# Shaping a minibinder against an archaeal mannose-6-phosphate isomerase

An isoleucine, projecting from a loop with a lysine close by on either side, was the most distinctive residue of this site on an archaeal mannose-6-phosphate isomerase. The design facing it was a helical minibinder of 91 residues. All structures and binding outcomes described here came from computational prediction, and none was measured.

Target sequence: MIAKVNVEGEVRKLDKPWSPVDLAKVNNQVIRLARLEGEFHWHKHTDEDELFYVFKGEIVIQLRDQPNIRLKEGEMAVIPKNVEHCPKSIKTSYVLLFEPFVLKTKGD

Starting binder: SNEEMRRLKRELREIQRKIRKLMRRAAKLRKQVSKLERQIRDDPGMAEAERRRKERRIRKLYRKLDVLTEKVVKLEEQEFEVKKKMRKLAQ

Modelled complex:
């Protein structure tokens, strides 16, 4: 059965930061919605790429050996597997994540 | 040289101190936004004029957070350049 997802509606339900919820499954991948505020911890995903898309707000993805990536509303970036990163959000923001279902949010 | 490395380390620490100060200021503003958002959410019978006033305050706070974001991003660019110089000096 094909179900519609209202992303704006899901944003209104989401209260806990850094705790993504699954919105839709696409093959072995999943679209997740996360509320970001403050700074997460440095982590990486050994075997999984992770796409960040800013639905609302603005984030910075901190990186070790290259310049940080600033993503404004409507912008996206893919963090490749095995790249250590630390997302942060100075204002509360909401991102869509596109990633393999098995990816662990807190890292490997 | 050891003198140049020490200068770069001092510069890096100062940049990082400025970033931490801005992040603390941002956290205070985010708490104010969260409080206003809860007040609107938790009172569905709130008078329309009161709700609009709180929404205007939230927008003002977000504009301040945008200013802080610009400052932090600029400092992080400076931080990266200093770290790059330190890596080259250590080679």
């Amino acid at each position: 059965m094909i179900a519609k997802v209202n992303v704006e509606g899901e944003v209104r339900k989401l209260d806990k930061p850094w705790s993504p919820v699954d919105l839709a499954k696409v093959n072995n991948q999943v679209i997740r919605l996360a509320r970001l505020e403050g700074e997460f911890h440095w982590h990486k995903h050994t075997d999984e790429d992770e796409l960040f898309y800013v639905f609302k707000g603005e984030i910075v993805i901190q990186l070790r050996d290259q310049p940080n990536i600033r993503l404004k509303e409507g912008e996206m970036a893919v963090i490749p597997k095995n790249v250590e990163h630390c997302p942060k959000s100075i204002k509360t923001s909401y991102v869509l994540l596109f990633e393999p279902f098995v990816l662990k949010t807190k890292g490997d | 040289s050891n003198e140049e490395m020490r200068r770069l380390k001092r510069e890096l620490r100062e940049i990082q101190r400025k970033i931490r100060k801005l992040m603390r200021r941002a956290a205070k503003l985010r708490k104010q936004v969260s409080k206003l958002e809860r007040q609107i959410r938790d009172d569905p019978g709130m008078a329309e004029a009161e709700r609009r006033r709180k929404e205007r305050r939230i927008r003002k706070l977000y504009r301040k957070l945008d200013v802080l974001t610009e400052k932090v991003v600029k400092l992080e660019e400076q931080e990266f350049e200093v770290k790059k110089k330190m890596r080259k000096l250590a080679q």

In the starting model, that isoleucine, Ile90, lay against Met23 from the binder's first helix and Thr69 and Val72 from its second, while binder Arg30 hydrogen-bonded to its backbone. Target Lys91 touched binder Arg30, Tyr62 and Leu65 and formed a salt bridge with binder Asp66. The second helix continued across the target's strands, pairing its Glu70 with target Arg70 and its Glu76 with target Lys88, and placed Phe80 on the target loop containing Gln66 and Pro67.

A script chose the mutations. Each candidate was built on the best design so far, called the baseline, and compared with it.

## The Pro67 and Ile90 loops

The mutation F80H, in the second helix, made the modelled interaction weaker. Histidine rested on target Gln66 and Pro67 as phenylalanine had, though binder Arg30 lost its packing against target Lys91. A smaller, more polar ring may have been a poorer partner for the proline. The starting design remained the baseline.

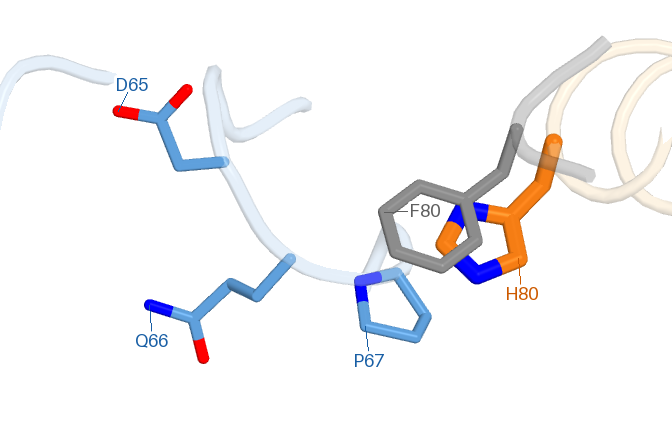
F80H beside target Asp65, Gln66 and Pro67, with the old side chain in gray, the new one in orange and target residues in blue. The close-ups each come from a single predicted structure, whose polar contacts are dashed; the text follows the consensus of the predictions, so the two can differ.

R30L with V72Y, one mutation in each helix, was predicted to be strongly deleterious, and the binder could no longer be placed reliably. Both original residues had contacted target Ile90. Leucine lacked arginine's means of hydrogen bonding to that backbone, and tyrosine may have been too bulky for the valine's place, but either could have been responsible. Neither was kept.

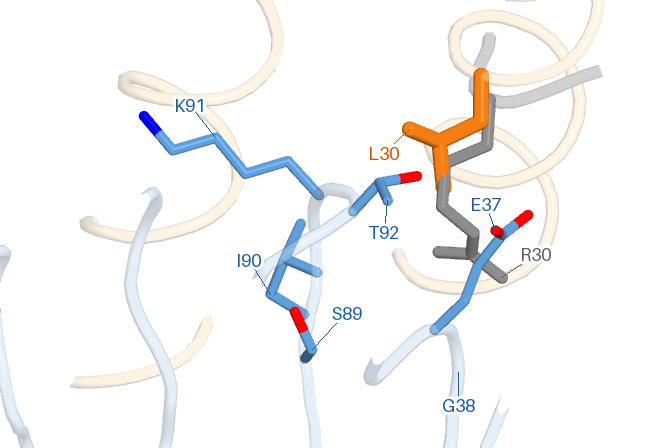
R30L near target Glu37, Ile90 and Lys91.

The candidate carrying M23D and L68I outperformed the baseline in silico. In the first helix, Met23 had leaned on target Ile90, whereas Asp23 formed a salt bridge with target Lys88, despite the like charge of target Glu39 nearby. In the second helix, Ile68 packed against Ile90, which Leu68 had only grazed. Binder Glu76 lost a hydrogen bond to target Asn68. The new charge pair, the new packing or both could explain the gain, and both mutations entered the baseline.

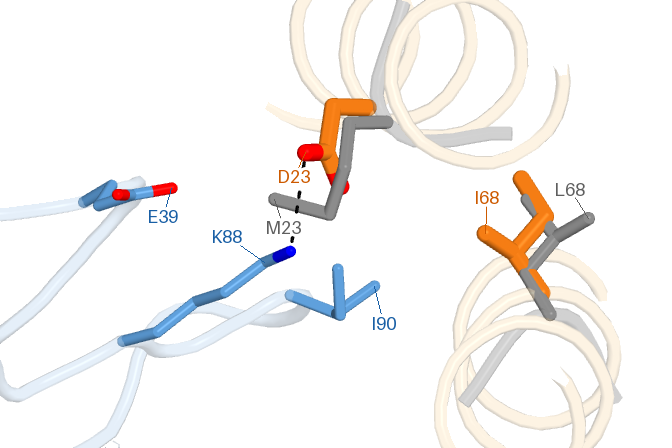
M23D and L68I with target Glu39, Lys88 and Ile90.

## Lys91 and its neighbors

With D66E in the second helix, the modelled interaction became much weaker. Glutamate preserved the salt bridge to target Lys91 and no longer sat close to the negative charge of target Glu58. These contacts did not explain why one extra methylene cost so much. Asp66 stayed.

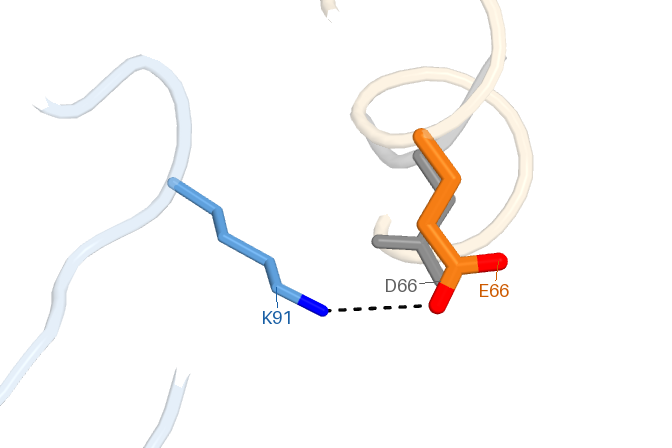
D66E next to target Lys91.

Two mutations in the first helix, R30W and S34Q, were together predicted to be severely damaging and were discarded. Arg30 had engaged the target's Ile90 backbone and Lys91, while Ser34 had only brushed target Arg35. The candidate gave no trustworthy bound arrangement. Losing arginine's flexible hydrogen-bond donor was a plausible cause, although the glutamine's effect could not be separated.

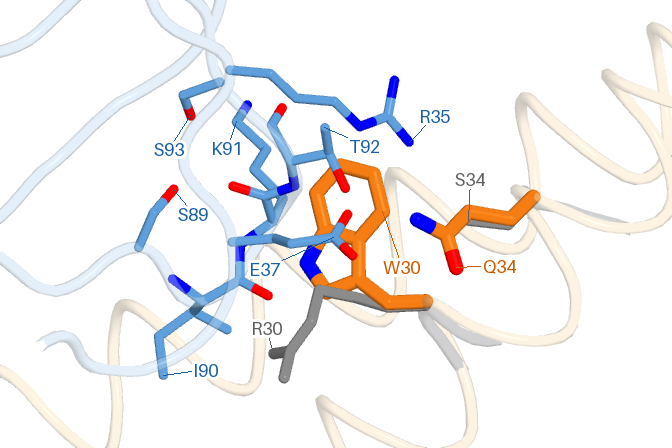
R30W and S34Q, laid onto the earlier design's pose, near target Arg35, Glu37, Ile90 and Lys91.

R41Q plus T69N underperformed by a wide margin in silico, again leaving the binding geometry uncertain. Arg41, in the first helix, had made no lasting contact with the target, but Thr69 had lain against target Ile90. Suspicion therefore fell more on T69N, which exchanged a branched, methyl-bearing side chain for a polar amide beside a hydrocarbon surface. The baseline stood.

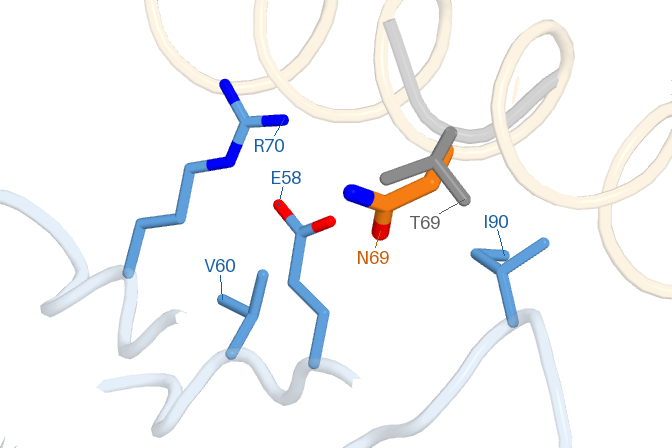
T69N, superimposed on the earlier design's pose, with target Glu58, Val60, Arg70 and Ile90.

## The strands bearing Lys88 and Arg70

Combining D23L with E76Y weakened the modelled interaction. Both acidic residues had formed salt bridges with target Lys88. Leu23 instead touched target Glu39, Tyr76 spread over target Val60, Gln62 and Lys88, and binder Ile68 lost its packing on target Ile90. Leaving the lysine without either acidic partner may have outweighed any benefit from the ring. The pair was dropped.

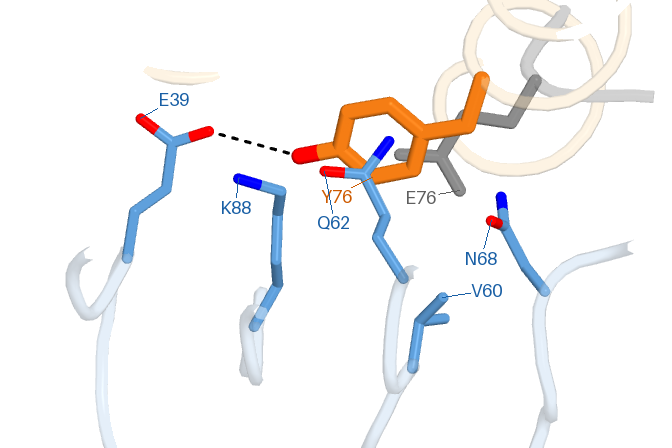
E76Y among target Glu39, Val60, Gln62, Asn68 and Lys88.

E70I and F80Y, both in the second helix, were predicted to be highly deleterious as a pair and were not adopted. Binder Glu70 had formed a salt bridge with target Arg70 while lying near target Glu58, and Phe80 had covered target Gln66 and Pro67. The new complex was too uncertain for contacts to be read, but an uncharged isoleucine could not have maintained that salt bridge.

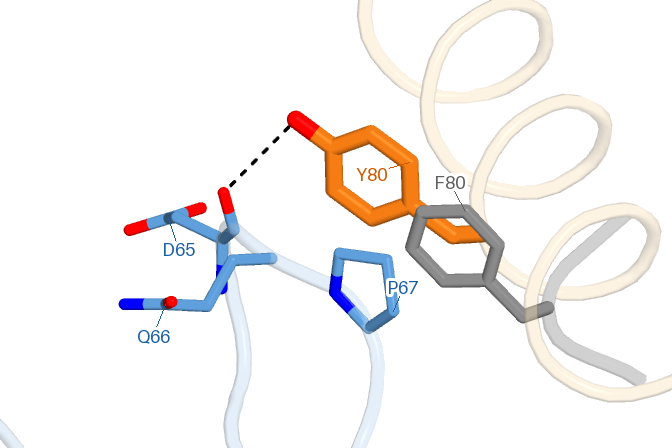
F80Y near target Asp65, Gln66 and Pro67.

## The loop from Asp65 to Pro67

The modelled interaction got far weaker when V72E was paired with F80M, and no dependable pose emerged. The first mutation put a charge where valine had met target Ile90, and the second removed the ring that had rested on target Gln66 and Pro67. Either the cost of burying a carboxylate or the loss of a flat packing surface might have accounted for this. Both were set aside.

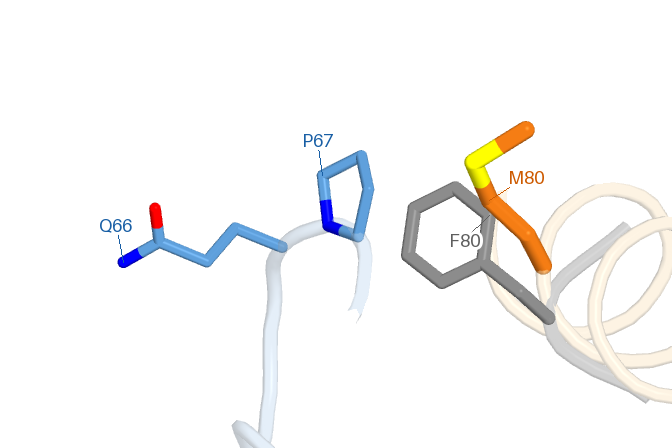
F80M with target Gln66 and Pro67.

A candidate with I19G and F80W underperformed the baseline in silico and was not kept. Ile19, in the first helix, had just reached target Lys88, and glycine made no consistent contact. Trp80 extended the phenylalanine's footprint on target Gln66 and Pro67 to Asp65. Binder Glu76 regained its hydrogen bond to target Asn68, while binder Thr69 came off target Ile90. Glycine may have loosened its helix, or the larger ring may have shifted the binder.

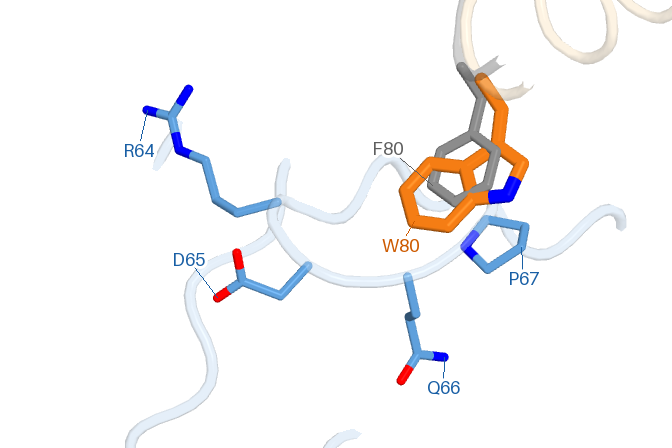
F80W alongside target Arg64, Asp65, Gln66 and Pro67.

F80Y on its own was predicted to be neutral, and the baseline retained Phe80. Tyrosine lay on target Gln66 and Pro67 just as phenylalanine did, suggesting that the shared six-membered ring mattered more than the hydroxyl. The result also pointed to E70I as the likely source of the large loss in the earlier E70I and F80Y candidate.

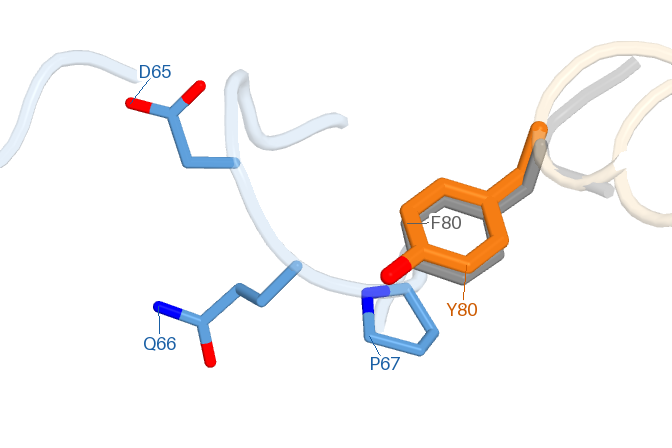
F80Y beside the target's Asp65, Gln66 and Pro67.

E70D together with F80M was predicted to be very damaging. Binder Asp70 still paired with target Arg70 and was no longer close to target Glu58, while Met80 held on to target Pro67 but lost Gln66. The shorter acid may have strained the salt bridge, or the flexible methionine may have covered the loop less well than a ring. Neither mutation was isolated, and neither went forward.

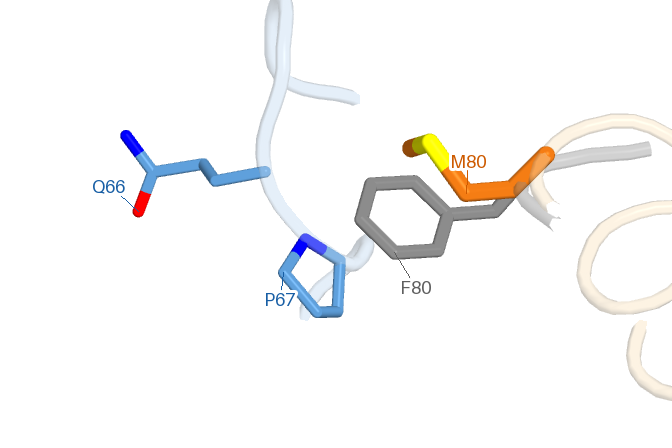
F80M beside the target's Gln66 and Pro67.

## The surface around Lys88 and Val60

Q16R and D23F, both in the first helix, left the modelled interaction much weaker and were rejected. Position 16 had no persistent target contact with either side chain. Phe23 gave up the salt bridge to target Lys88 and lay across target Gly38, Glu39, Lys88 and Ile90. Binder Val72 lost its packing on Ile90, and binder Glu76 recovered the hydrogen bond to target Asn68. Broader contact apparently did not make up for the missing charge pair.

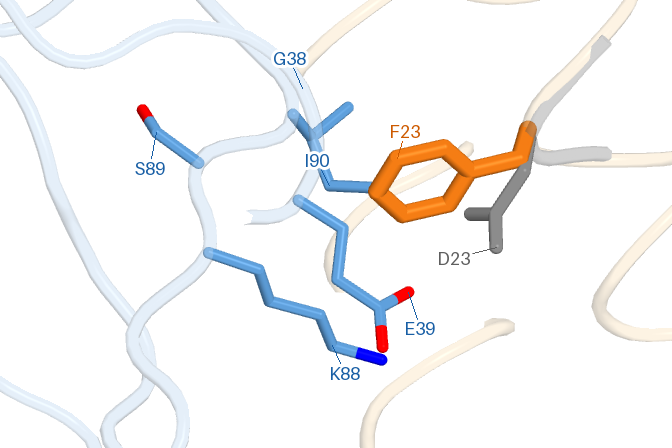
D23F amid target Gly38, Glu39, Lys88, Ser89 and Ile90.

The single mutation E76M was predicted to be beneficial and joined the baseline. Glutamate had formed a salt bridge with target Lys88, whereas methionine packed against target Val60, Gln62 and Lys88. The valine and the methylene groups of the other two residues probably offered a surface better suited to a nonpolar side chain. Binder Asp23 still paired with the lysine, which may have made a second acid dispensable.

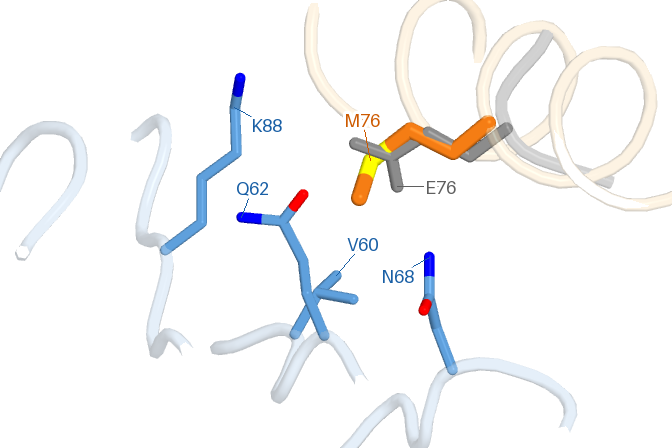
E76M with target Val60, Gln62, Asn68 and Lys88.

With T69I and M76F, the modelled interaction got stronger, and this candidate became the baseline. Thr69 had packed only on target Ile90, but Ile69 also reached target Glu58 and Lys91. Phe76 met the same target residues as methionine had. Elsewhere, binder Leu65 gained packing on Ile90 as binder Val72 lost it, and binder Glu70 was no longer close to Glu58. Extra hydrocarbon at position 69 and a rigid ring at 76 were both plausible contributors, with no way to divide the credit.

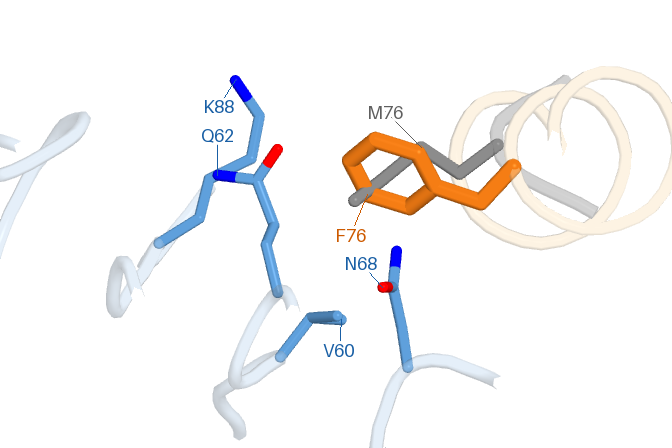
M76F facing target Val60, Gln62, Asn68 and Lys88.

V73Q with F76W markedly underperformed in silico, leaving the baseline unchanged. Gln73, in the second helix, touched target Arg70 as valine had. Trp76 kept target Val60 and Lys88 but lost Gln62, and target Ile90 exchanged its contact with binder Ile68 for one with Val72. The indole may have been too large for this surface, or glutamine too polar for the valine's packing role.

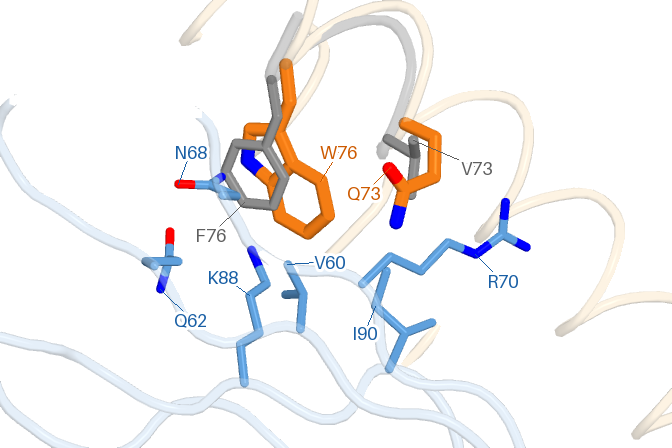
F76W and V73Q near target Val60, Gln62, Arg70, Lys88 and Ile90.

D23S was predicted to be deleterious, so Asp23 stayed. Serine replaced the salt bridge to target Lys88 with a hydrogen bond and removed the negative charge next to target Glu39. As a lone mutation, it suggested that the attraction to the lysine was worth more than relief from the neighboring acid.

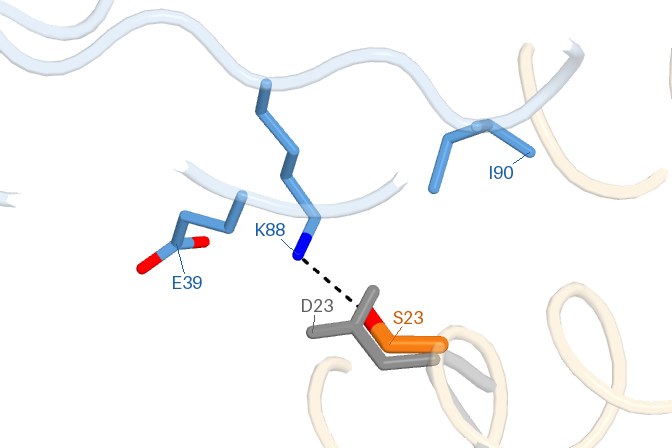
D23S with target Glu39, Lys88 and Ile90.

## The loop at Ile90 and Lys91

Introducing R30A and V72I weakened the modelled interaction greatly. Arg30 had packed against target Glu37 and Lys91 and hydrogen-bonded to the backbone of target Ile90, which alanine scarcely reached. Ile72 made firmer contact with Ile90 than valine had, but binder Leu65 lost both Ile90 and Lys91, and binder Ile68 lost Ile90. Removing the arginine may have unseated the binder, or the larger Ile72 may have displaced its neighbors. Neither was retained.

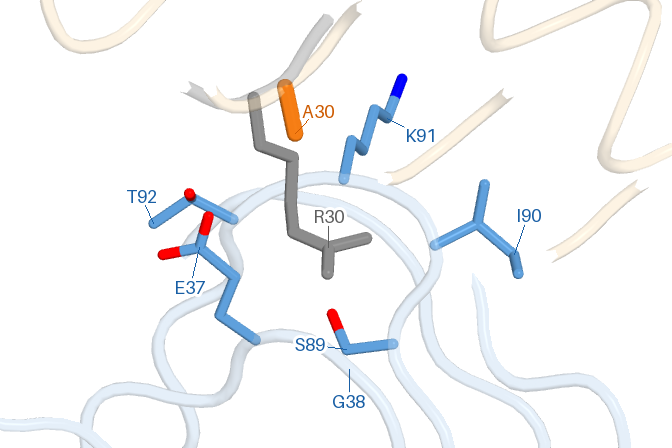
R30A near target Glu37, Ile90 and Lys91.

L65Y, in the second helix, was predicted to be severely damaging and was not carried forward. Leucine had fitted against target Ile90 and Lys91, and with tyrosine the binder had no reliable placement. A long, rigid ring with a polar tip may not have fitted that space, though there were no new contacts to confirm this.

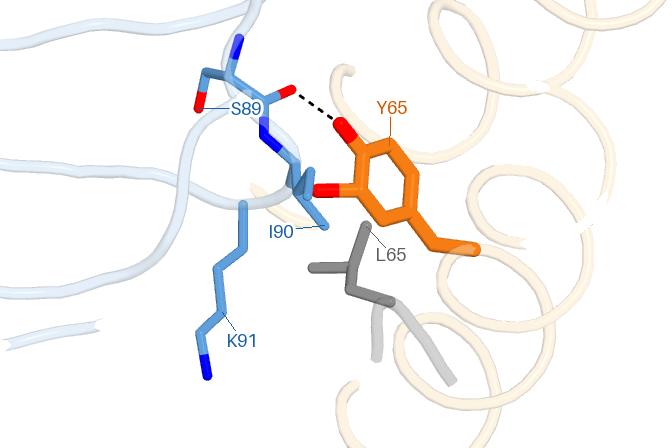
L65Y beside target Ser89, Ile90 and Lys91.

## The whole interface

The best design overall carried M23D, L68I, T69I and E76F, the last reached by way of methionine. It far outperformed the starting binder in silico, and its interface was predicted with confidence.

Final binder: SNEEMRRLKRELREIQRKIRKLDRRAAKLRKQVSKLERQIRDDPGMAEAERRRKERRIRKLYRKLDVIIEKVVKLFEQEFEVKKKMRKLAQ

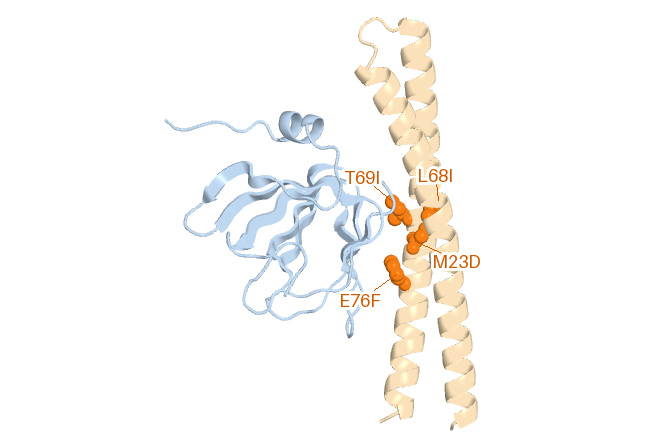
The whole final complex, with the target in pale blue, the binder in pale orange and side chains that differ from the start as orange spheres.

Around target Ile90 and Lys91, the predictions favored aliphatic packing from binder Leu65, Ile68 and Ile69, although each isoleucine arrived alongside another mutation. They also favored keeping binder Arg30 on the loop's backbone, since every candidate that replaced it, always as part of a pair, fared much worse. Binder Tyr62 touched Lys91 but was never varied.

Farther along the second helix, the predictions favored a nonpolar residue at position 76, phenylalanine or methionine, over target Val60, Gln62 and Lys88, and phenylalanine or tyrosine at position 80 on target Gln66 and Pro67. The preferred charge pairs were binder Asp23 with target Lys88, binder Asp66 with target Lys91, and binder Glu70 with target Arg70, with binder Val73 packed alongside.

The clearest things to avoid, each tested alone, were serine at binder position 23, tyrosine at 65, glutamate at 66 and histidine at 80. Paired mutations argued less directly against amides at 69 or 73, added bulk or charge at 72, and tryptophan at 76 or 80. Overall, the predictions favored closely fitting nonpolar side chains, with an acidic partner for each of the target's Arg70, Lys88 and Lys91.